# Editing a nanobody against a phosphoribosylaminoimidazole carboxylase C-terminal domain-containing protein

The target was the phosphoribosylaminoimidazole carboxylase C-terminal domain-containing protein from a Flavobacteriales bacterium.

Target sequence: MLNLLGEEGFTGAVKYEGIAEVLARKGVTIHLYGKADTKSYRKMGHVTIVSDTLEDAKDVALQIKKELKVKA

Starting nanobody (VHH), numbered sequentially along the chain: EVQLVESGGGLVQAGGSLRLSCAASGSTVSTNDTGWYRQAPGKQRVVVASIYSDGEIIYSNSVKGRFTISRDNAKNTVYLQMNSLKPEDTAVYYCWLDRPSGAEYWGQGTQVTVSS

Modelled complex:
Amino acid sequence: MLNLLGEEGFTGAVKYEGIAEVLARKGVTIHLYGKADTKSYRKMGHVTIVSDTLEDAKDVALQIKKELKVKA
Amino acid sequence: EVQLVESGGGLVQAGGSLRLSCAASGSTVSTNDTGWYRQAPGKQRVVVASIYSDGEIIYSNSVKGRFTISRDNAKNTVYLQMNSLKPEDTAVYYCWLDRPSGAEYWGQGTQVTVSS
């Protein structure tokens, strides 16, 4: 499980980047908590990753961190 | 009613240490996201450290290696151990609790003053 955290330096009405790209990945589910506003490091949701091995799941998590952003 | 009460602030010389406490009531620190923010005079309130319900911890870059956030679930309390304090750490420090629903709560703040 990967926490979906507000990008540092962004405060205000939340905007998500990279949703479609991440959802295209096999075994990935995005859970958004419905919080209207973000701030630095606020937990706005989480991502569940199901892969054959823990190593594979960690690699997918690193890619999701690059692709999925929580901004304002 | 959720209440957060900070304590442990004070005056300390540069290089010194302080430990802040945030006692919570009406909500559980272990099942929510909690953290510390600070506001220096004339500045915006900014994040210092967060500890999430799953145990993940994040620090702002300005405090990494010097500050440690922790919690004691039995006492329903969040701590901030502040070491190697600098004058730029002078601020009012606020405890923060964020529920998954998006309801957030703030303490009253505790003053930390670091003299050179």
């Amino acid at each position: 499980m990967l926490n979906l955290l507000g990008e540092e330096g962004f405060t205000g009405a939340v905007k998500y980047e990279g949703i479609a790209e991440v959802l295209a990945r096999k075994g990935v589910t995005i859970h958004l908590y419905g919080k209207a506003d973000t701030k630095s490091y606020r937990k706005m949701g989480h991502v569940t990753i199901v892969s054959d091995t823990l190593e594979d799941a960690k690699d997918v998590a690193l890619q999701i961190k690059k692709e999925l952003k929580v901004k304002a | 009613e959720v209440q957060l009460v900070e304590s442990g602030g004070g005056l300390v010389q540069a290089g010194g240490s302080l430990r802040l406490s945030c006692a919570a009531s009406g909500s559980t620190v272990s099942t929510n996201d909690t953290g510390w923010y600070r506001q220096a005079p004339g500045k915006q309130r900014v994040v210092v450290a967060s500890i999430y319900s799953d145990g993940e911890i994040i620090y702002s870059n300005s405090v990494k290696g010097r500050f440690t956030i922790s919690r004691d679930n039995a006492k329903n309390t969040v701590y901030l151990q502040m070491n190697s304090l600098k004058p730029e750490d002078t601020a009012v420090y606020y405890c923060w609790l964020d529920r998954p629903s998006g309801a957030e709560y703030w303490g009253q703040g505790t003053q930390v003053t670091v003299s050179s």

All structures and changes in binding described here were predicted by computation, and none was measured.

## Step 1: Y52T

The predicted effect of Y52T on binding was favorable. In CDR2, the tyrosine had rested against target L5 and K43 and hydrogen-bonded to the backbone of target Y41. Threonine kept only the K43 contact, but other interactions shifted. Binder D54 replaced D33 as the salt-bridge partner of K43, and binder E104 gained packing and a salt bridge with target R42.

The smaller side chain may have let these charged groups settle together more closely. Y52T was carried forward, and this design became the reference, meaning the best so far.

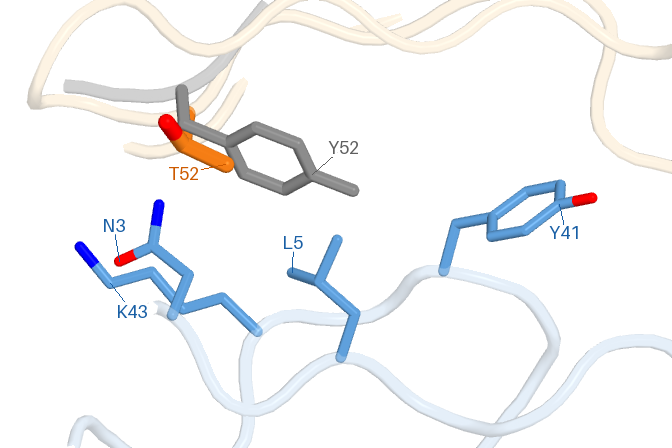
Y52T with target N3, L5, Y41 and K43, showing the old side chain in gray, the new one in orange and target residues in blue. Only one of the repeated predictions is pictured each time, with dashes for its possible hydrogen bonds; a bond that most other predictions lack is treated as absent in the text.

## Step 2: D54E

Applied to the reference, D54E was predicted to disfavor binding. This CDR2 aspartate touched target M1, hydrogen-bonded to N3 and formed a salt bridge with K43. Glutamate kept the M1 and K43 contacts but lost N3. Binder D33 and S53 gained polar contacts with K43, while binder W96 came away from target K39. Since the charge was unchanged, the extra methylene probably spoiled the fit, and D54 stayed.

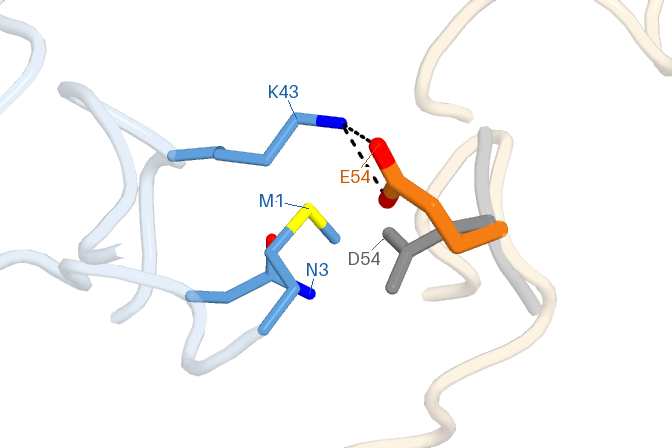
Close-up of D54E with target M1, N3 and K43.

## Step 3: T52E

The computed outcome of T52E was a greatly destabilized complex. Threonine had lain against target K43, but the glutamate variant could not be placed reliably on the target, leaving no new contacts to interpret. An acid near a lysine looks attractive, although here it may have crowded the binder's own acids, D33 and D54. The reference kept T52.

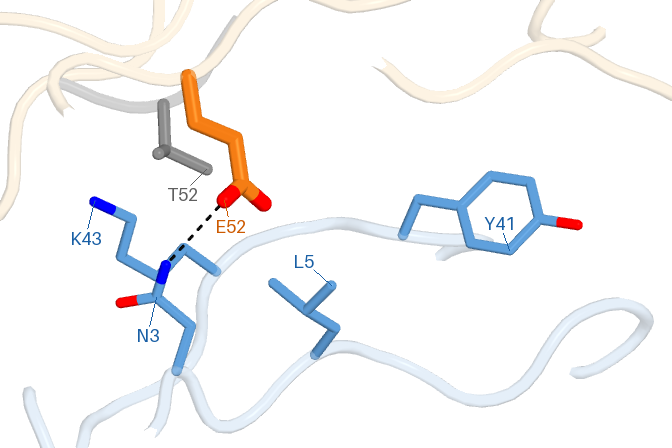
T52E shown with target N3, L5, Y41 and K43.

## Step 4: P100K

With P100K in place, the binder appeared to match the reference in predicted binding. The CDR3 proline only grazed target Y33 and K35, whereas lysine packed against Y33. That added contact apparently contributed little overall, and the edit was not retained.

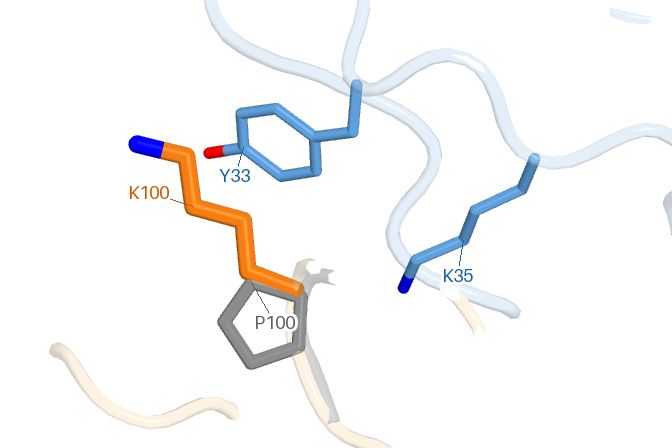
Close-up of P100K with target Y33 and K35.

## Step 5: S53D

Carrying S53D, the binder outperformed the reference in the predictions. Serine at this CDR2 position had hardly reached target K43, while aspartate formed a salt bridge with it. The lysine now had carboxylates from both binder D53 and D54 as partners, which plausibly explained the gain. S53D joined Y52T in the reference.

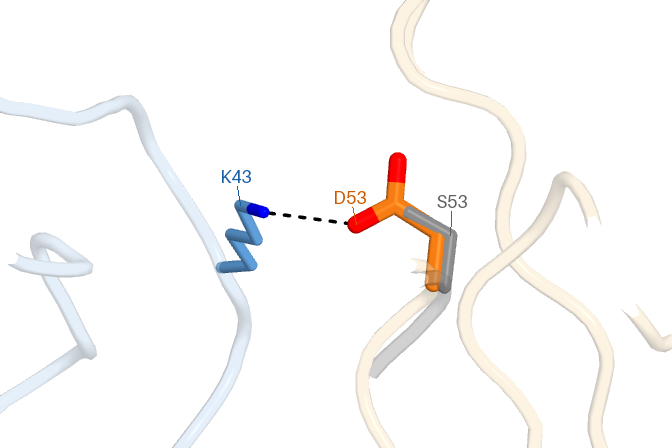
S53D shown with target K43.

## Step 6: D54L

The D54L variant was predicted to bind far less strongly than the reference. No dependable binding arrangement emerged, so the leucine's contacts were unknown. A hydrocarbon side chain could supply neither the aspartate's hydrogen bond to target N3 nor its salt bridge to K43, which was probably part of the cost. The edit was dropped.

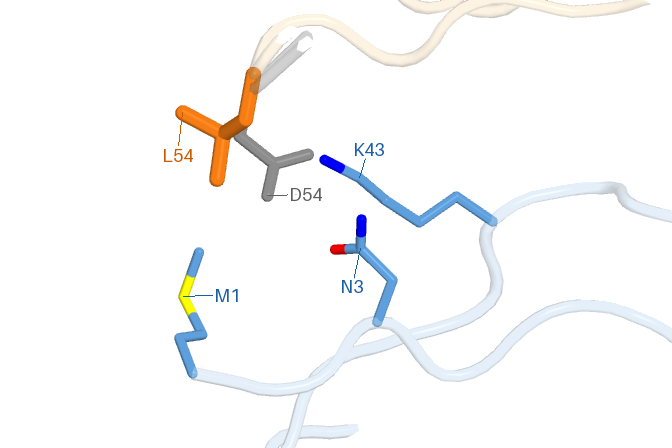
D54L shown with target M1, N3 and K43.

## Step 7: D33Y

For the modelled interaction with the target, D33Y was strongly unfavorable. In the reference, this CDR1 aspartate simply lay against target K43. Tyrosine spread across target Y41, R42 and K43 and hydrogen-bonded to the Y41 backbone. Binder D98, R99 and P100 also gained contacts with target R42, K35 and Y33, respectively.

These additions did not explain the large loss. Fitting a rigid ring here may have carried a steric cost, and the edit was discarded.

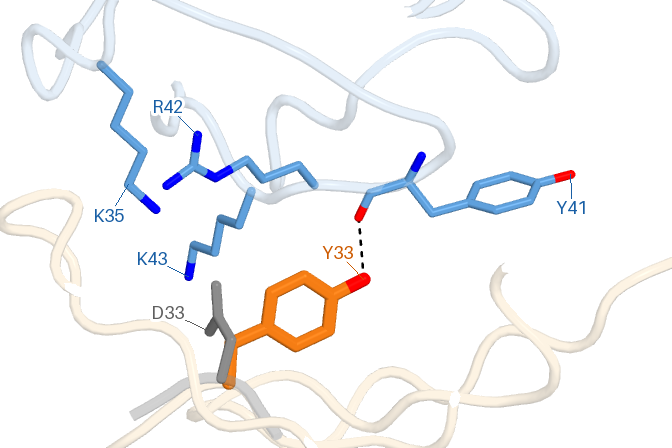
Close-up of binder D33Y with target K35, Y41, R42 and K43.

## Step 8: D33Q

Introduced into the reference, D33Q favored predicted binding. Glutamine preserved the aspartate's packing against target K43, extended it to R42 and hydrogen-bonded to the target backbone at Y41 and K43. Binder D98 gained packing with R42, and the backbone of binder R99 bonded to target K35.

Those last two contacts had also appeared with tyrosine, so they were unlikely to be the whole explanation. More probably, a slim, flexible amide could satisfy the target backbone without the bulk of a ring. D33Q was carried forward.

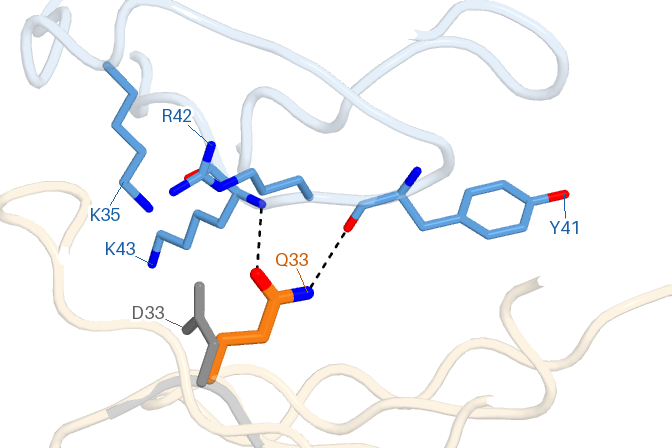
Close-up of binder D33Q with target K35, Y41, R42 and K43.

## Step 9: I58R

The outcome of I58R was a predicted stabilization of the complex. Arginine packed against target L5 and Y41, as the CDR2 isoleucine had, and the backbone of neighboring binder Y59 gained a hydrogen bond to Y41. No salt bridge appeared, so the benefit may have come from the long side chain preserving the packing while letting the adjacent backbone sit better. I58R entered the reference.

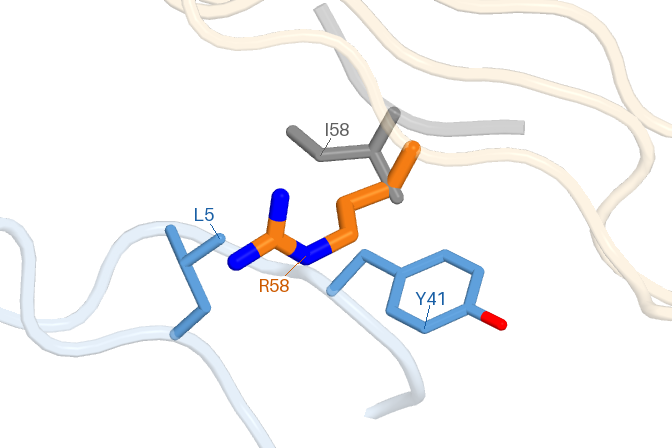
I58R shown with target L5 and Y41.

## Step 10: Y59S

With Y59S in place, the modelled binder seemed to equal the reference. Serine made the same hydrogen bond to target Y41 as tyrosine had. Because that bond came from the CDR2 main chain, the ring was apparently dispensable. The reference kept Y59.

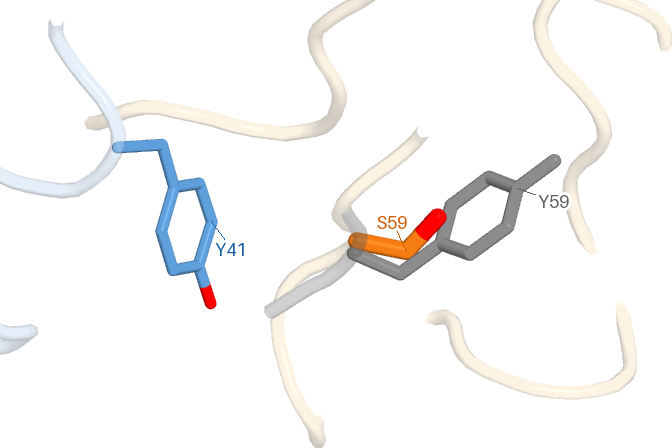
Close-up of Y59S with target Y41.

## Step 11: P100S

The binder bearing P100S was computed to perform about as well as the reference. Serine settled against target Y33, replacing proline's glancing contacts with Y33 and K35. As with lysine, closer contact with that ring brought no evident advantage, and proline stayed.

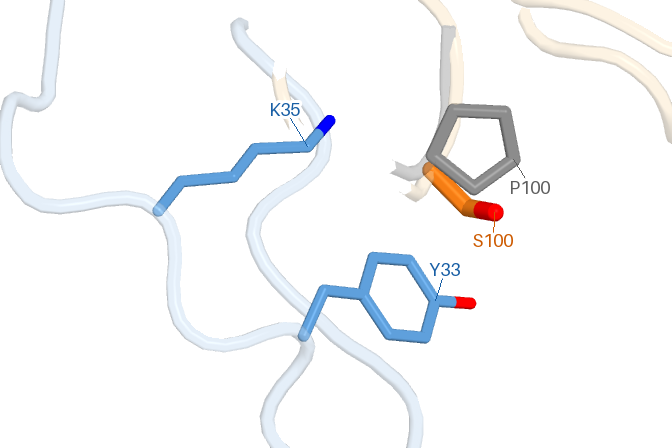
P100S shown with target Y33 and K35.

## Step 12: D54Y

The D54Y variant was expected to bind less strongly. Tyrosine still touched target M1 but lost both the hydrogen bond to N3 and the salt bridge to K43. This again suggested that the site preferred a short carboxylate, though the contacts did not reveal why leucine had fared so much more poorly. D54 was retained.

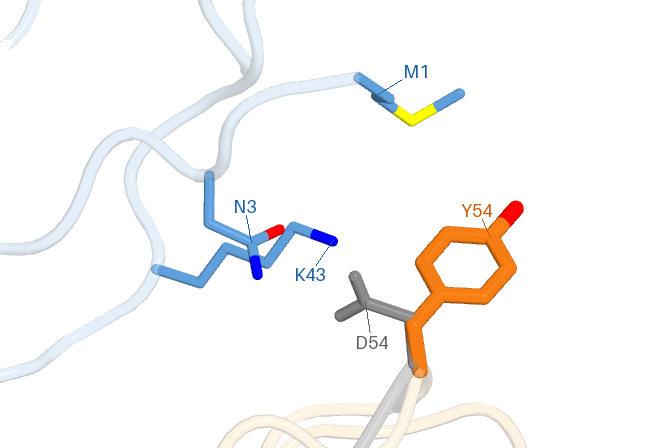
Close-up of D54Y with target M1, N3 and K43.

## Step 13: G102S

The predicted effect of G102S was unfavorable. The backbone of this CDR3 glycine had hydrogen-bonded to target R42. Serine lost that bond and leaned against target K35 instead, while binder E104 lost its packing and salt bridge with R42. Glycine can adopt backbone conformations that other residues find costly, so adding a side chain may have reshaped the loop around the arginine. The edit was set aside.

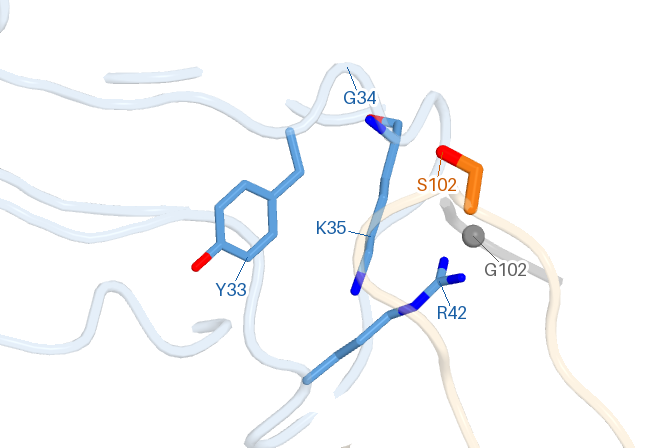
G102S shown with target Y33, G34, K35 and R42.

## Step 14: R99E

Applied to the reference, R99E was essentially neutral for predicted binding. The hydrogen bond from this CDR3 residue's backbone to target K35 survived the charge reversal. Glutamate gained no salt bridge despite the target's basic residues, suggesting that the side chain pointed away from them. R99 stayed.

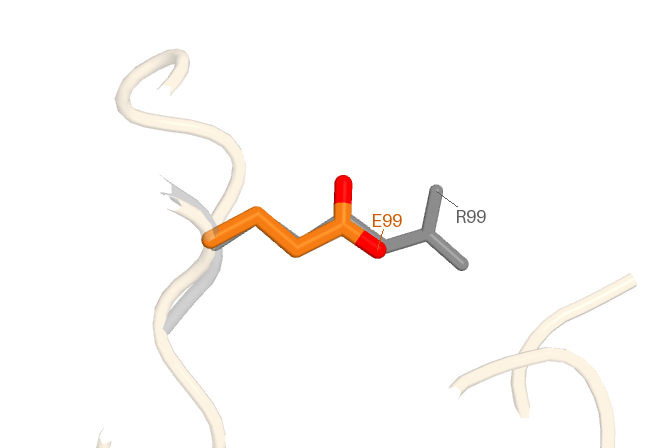
Close-up of R99E, with no target residue near enough to be drawn.

## Step 15: T31S

T31S left the computed stability of the complex about unchanged. Neither threonine nor serine made a persistent target contact from this CDR1 position, so removing a methyl group presumably had little to disturb. The edit was not kept.

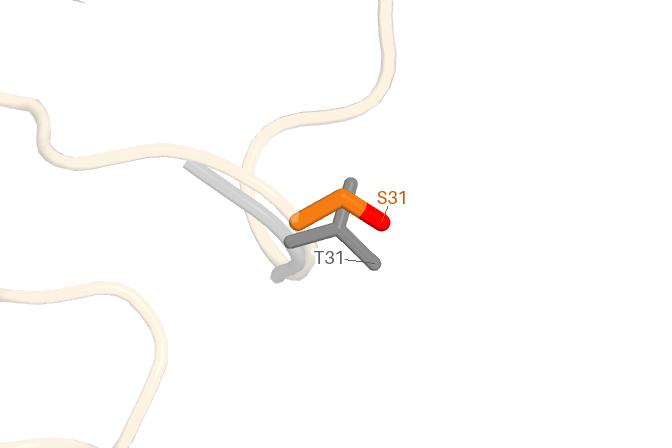
T31S shown without target residues, none being close enough to draw.

## Step 16: P100E

With P100E in place, the binder appeared level with the reference in the predictions. Glutamate packed against target Y33, where proline had only brushed Y33 and K35, and it formed no salt bridge with the lysine. Positive, neutral and negative replacements had now behaved alike, pointing to a permissive position. P100 remained.

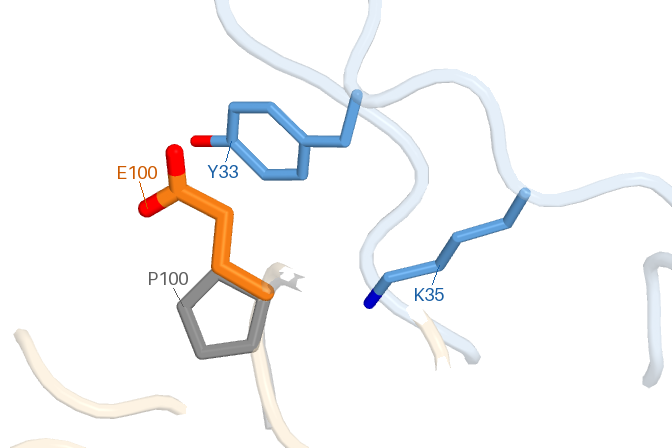
Close-up of P100E with target Y33 and K35.

## Step 17: R99N

The R99N variant was predicted to bind about as strongly as the reference. Like arginine and glutamate, asparagine bonded to target K35 through its backbone, supporting the idea that the side chain mattered little here. The reference was left as it was.

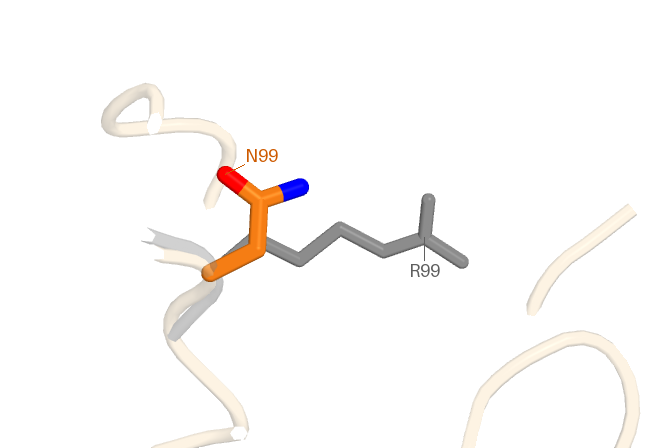
R99N in close-up, with no target residue within drawing range.

## The final design

The best design overall was the reference established in step 9, carrying D33Q, Y52T, S53D and I58R. It was predicted to bind far better than the starting nanobody, and its interface was modelled with confidence.

Final sequence: EVQLVESGGGLVQAGGSLRLSCAASGSTVSTNQTGWYRQAPGKQRVVVASITDDGEIRYSNSVKGRFTISRDNAKNTVYLQMNSLKPEDTAVYYCWLDRPSGAEYWGQGTQVTVSS

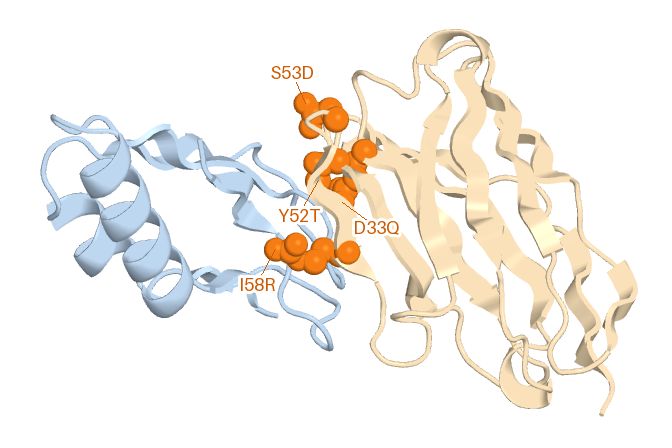
The whole final complex, with the target in pale blue, the binder in pale orange and the side chains that differ from the start as orange spheres.

## What this target wants from a binder

The predictions favored carefully placed acids facing the target's basic loop residues. Binder D53 and D54 paired with target K43, binder D98 with K35 and R42, and binder E104 with K39 and R42. At position 54, aspartate also reached target N3 and was preferred to glutamate, leucine and tyrosine. Negative charge alone was not enough, since glutamate was strongly disfavored at 52 and brought no benefit at 99 or 100.

Around target Y41 to K43, fit seemed as important as charge. The predictions favored a small, neutral threonine at binder position 52 and a flexible glutamine at 33 that could bond to the target backbone. Arginine was preferred to isoleucine at 58, against target L5 and Y41, and glycine to serine at 102, beside target R42.

Binder Y37 and W96 supplied packing against target K39, with W96 also covering R42, while binder V47 met target Y41 and binder E56 bonded to N3. These residues, like D98 and E104, were never edited, so their importance was inferred from contacts alone. Binder positions 31, 59, 99 and 100 tolerated the replacements tried.

The predictions argued against tyrosine at 33, glutamate at 52, and giving up D54 or G102. They also cautioned against judging a design by added contacts, which accompanied gains, neutral results and a large loss alike.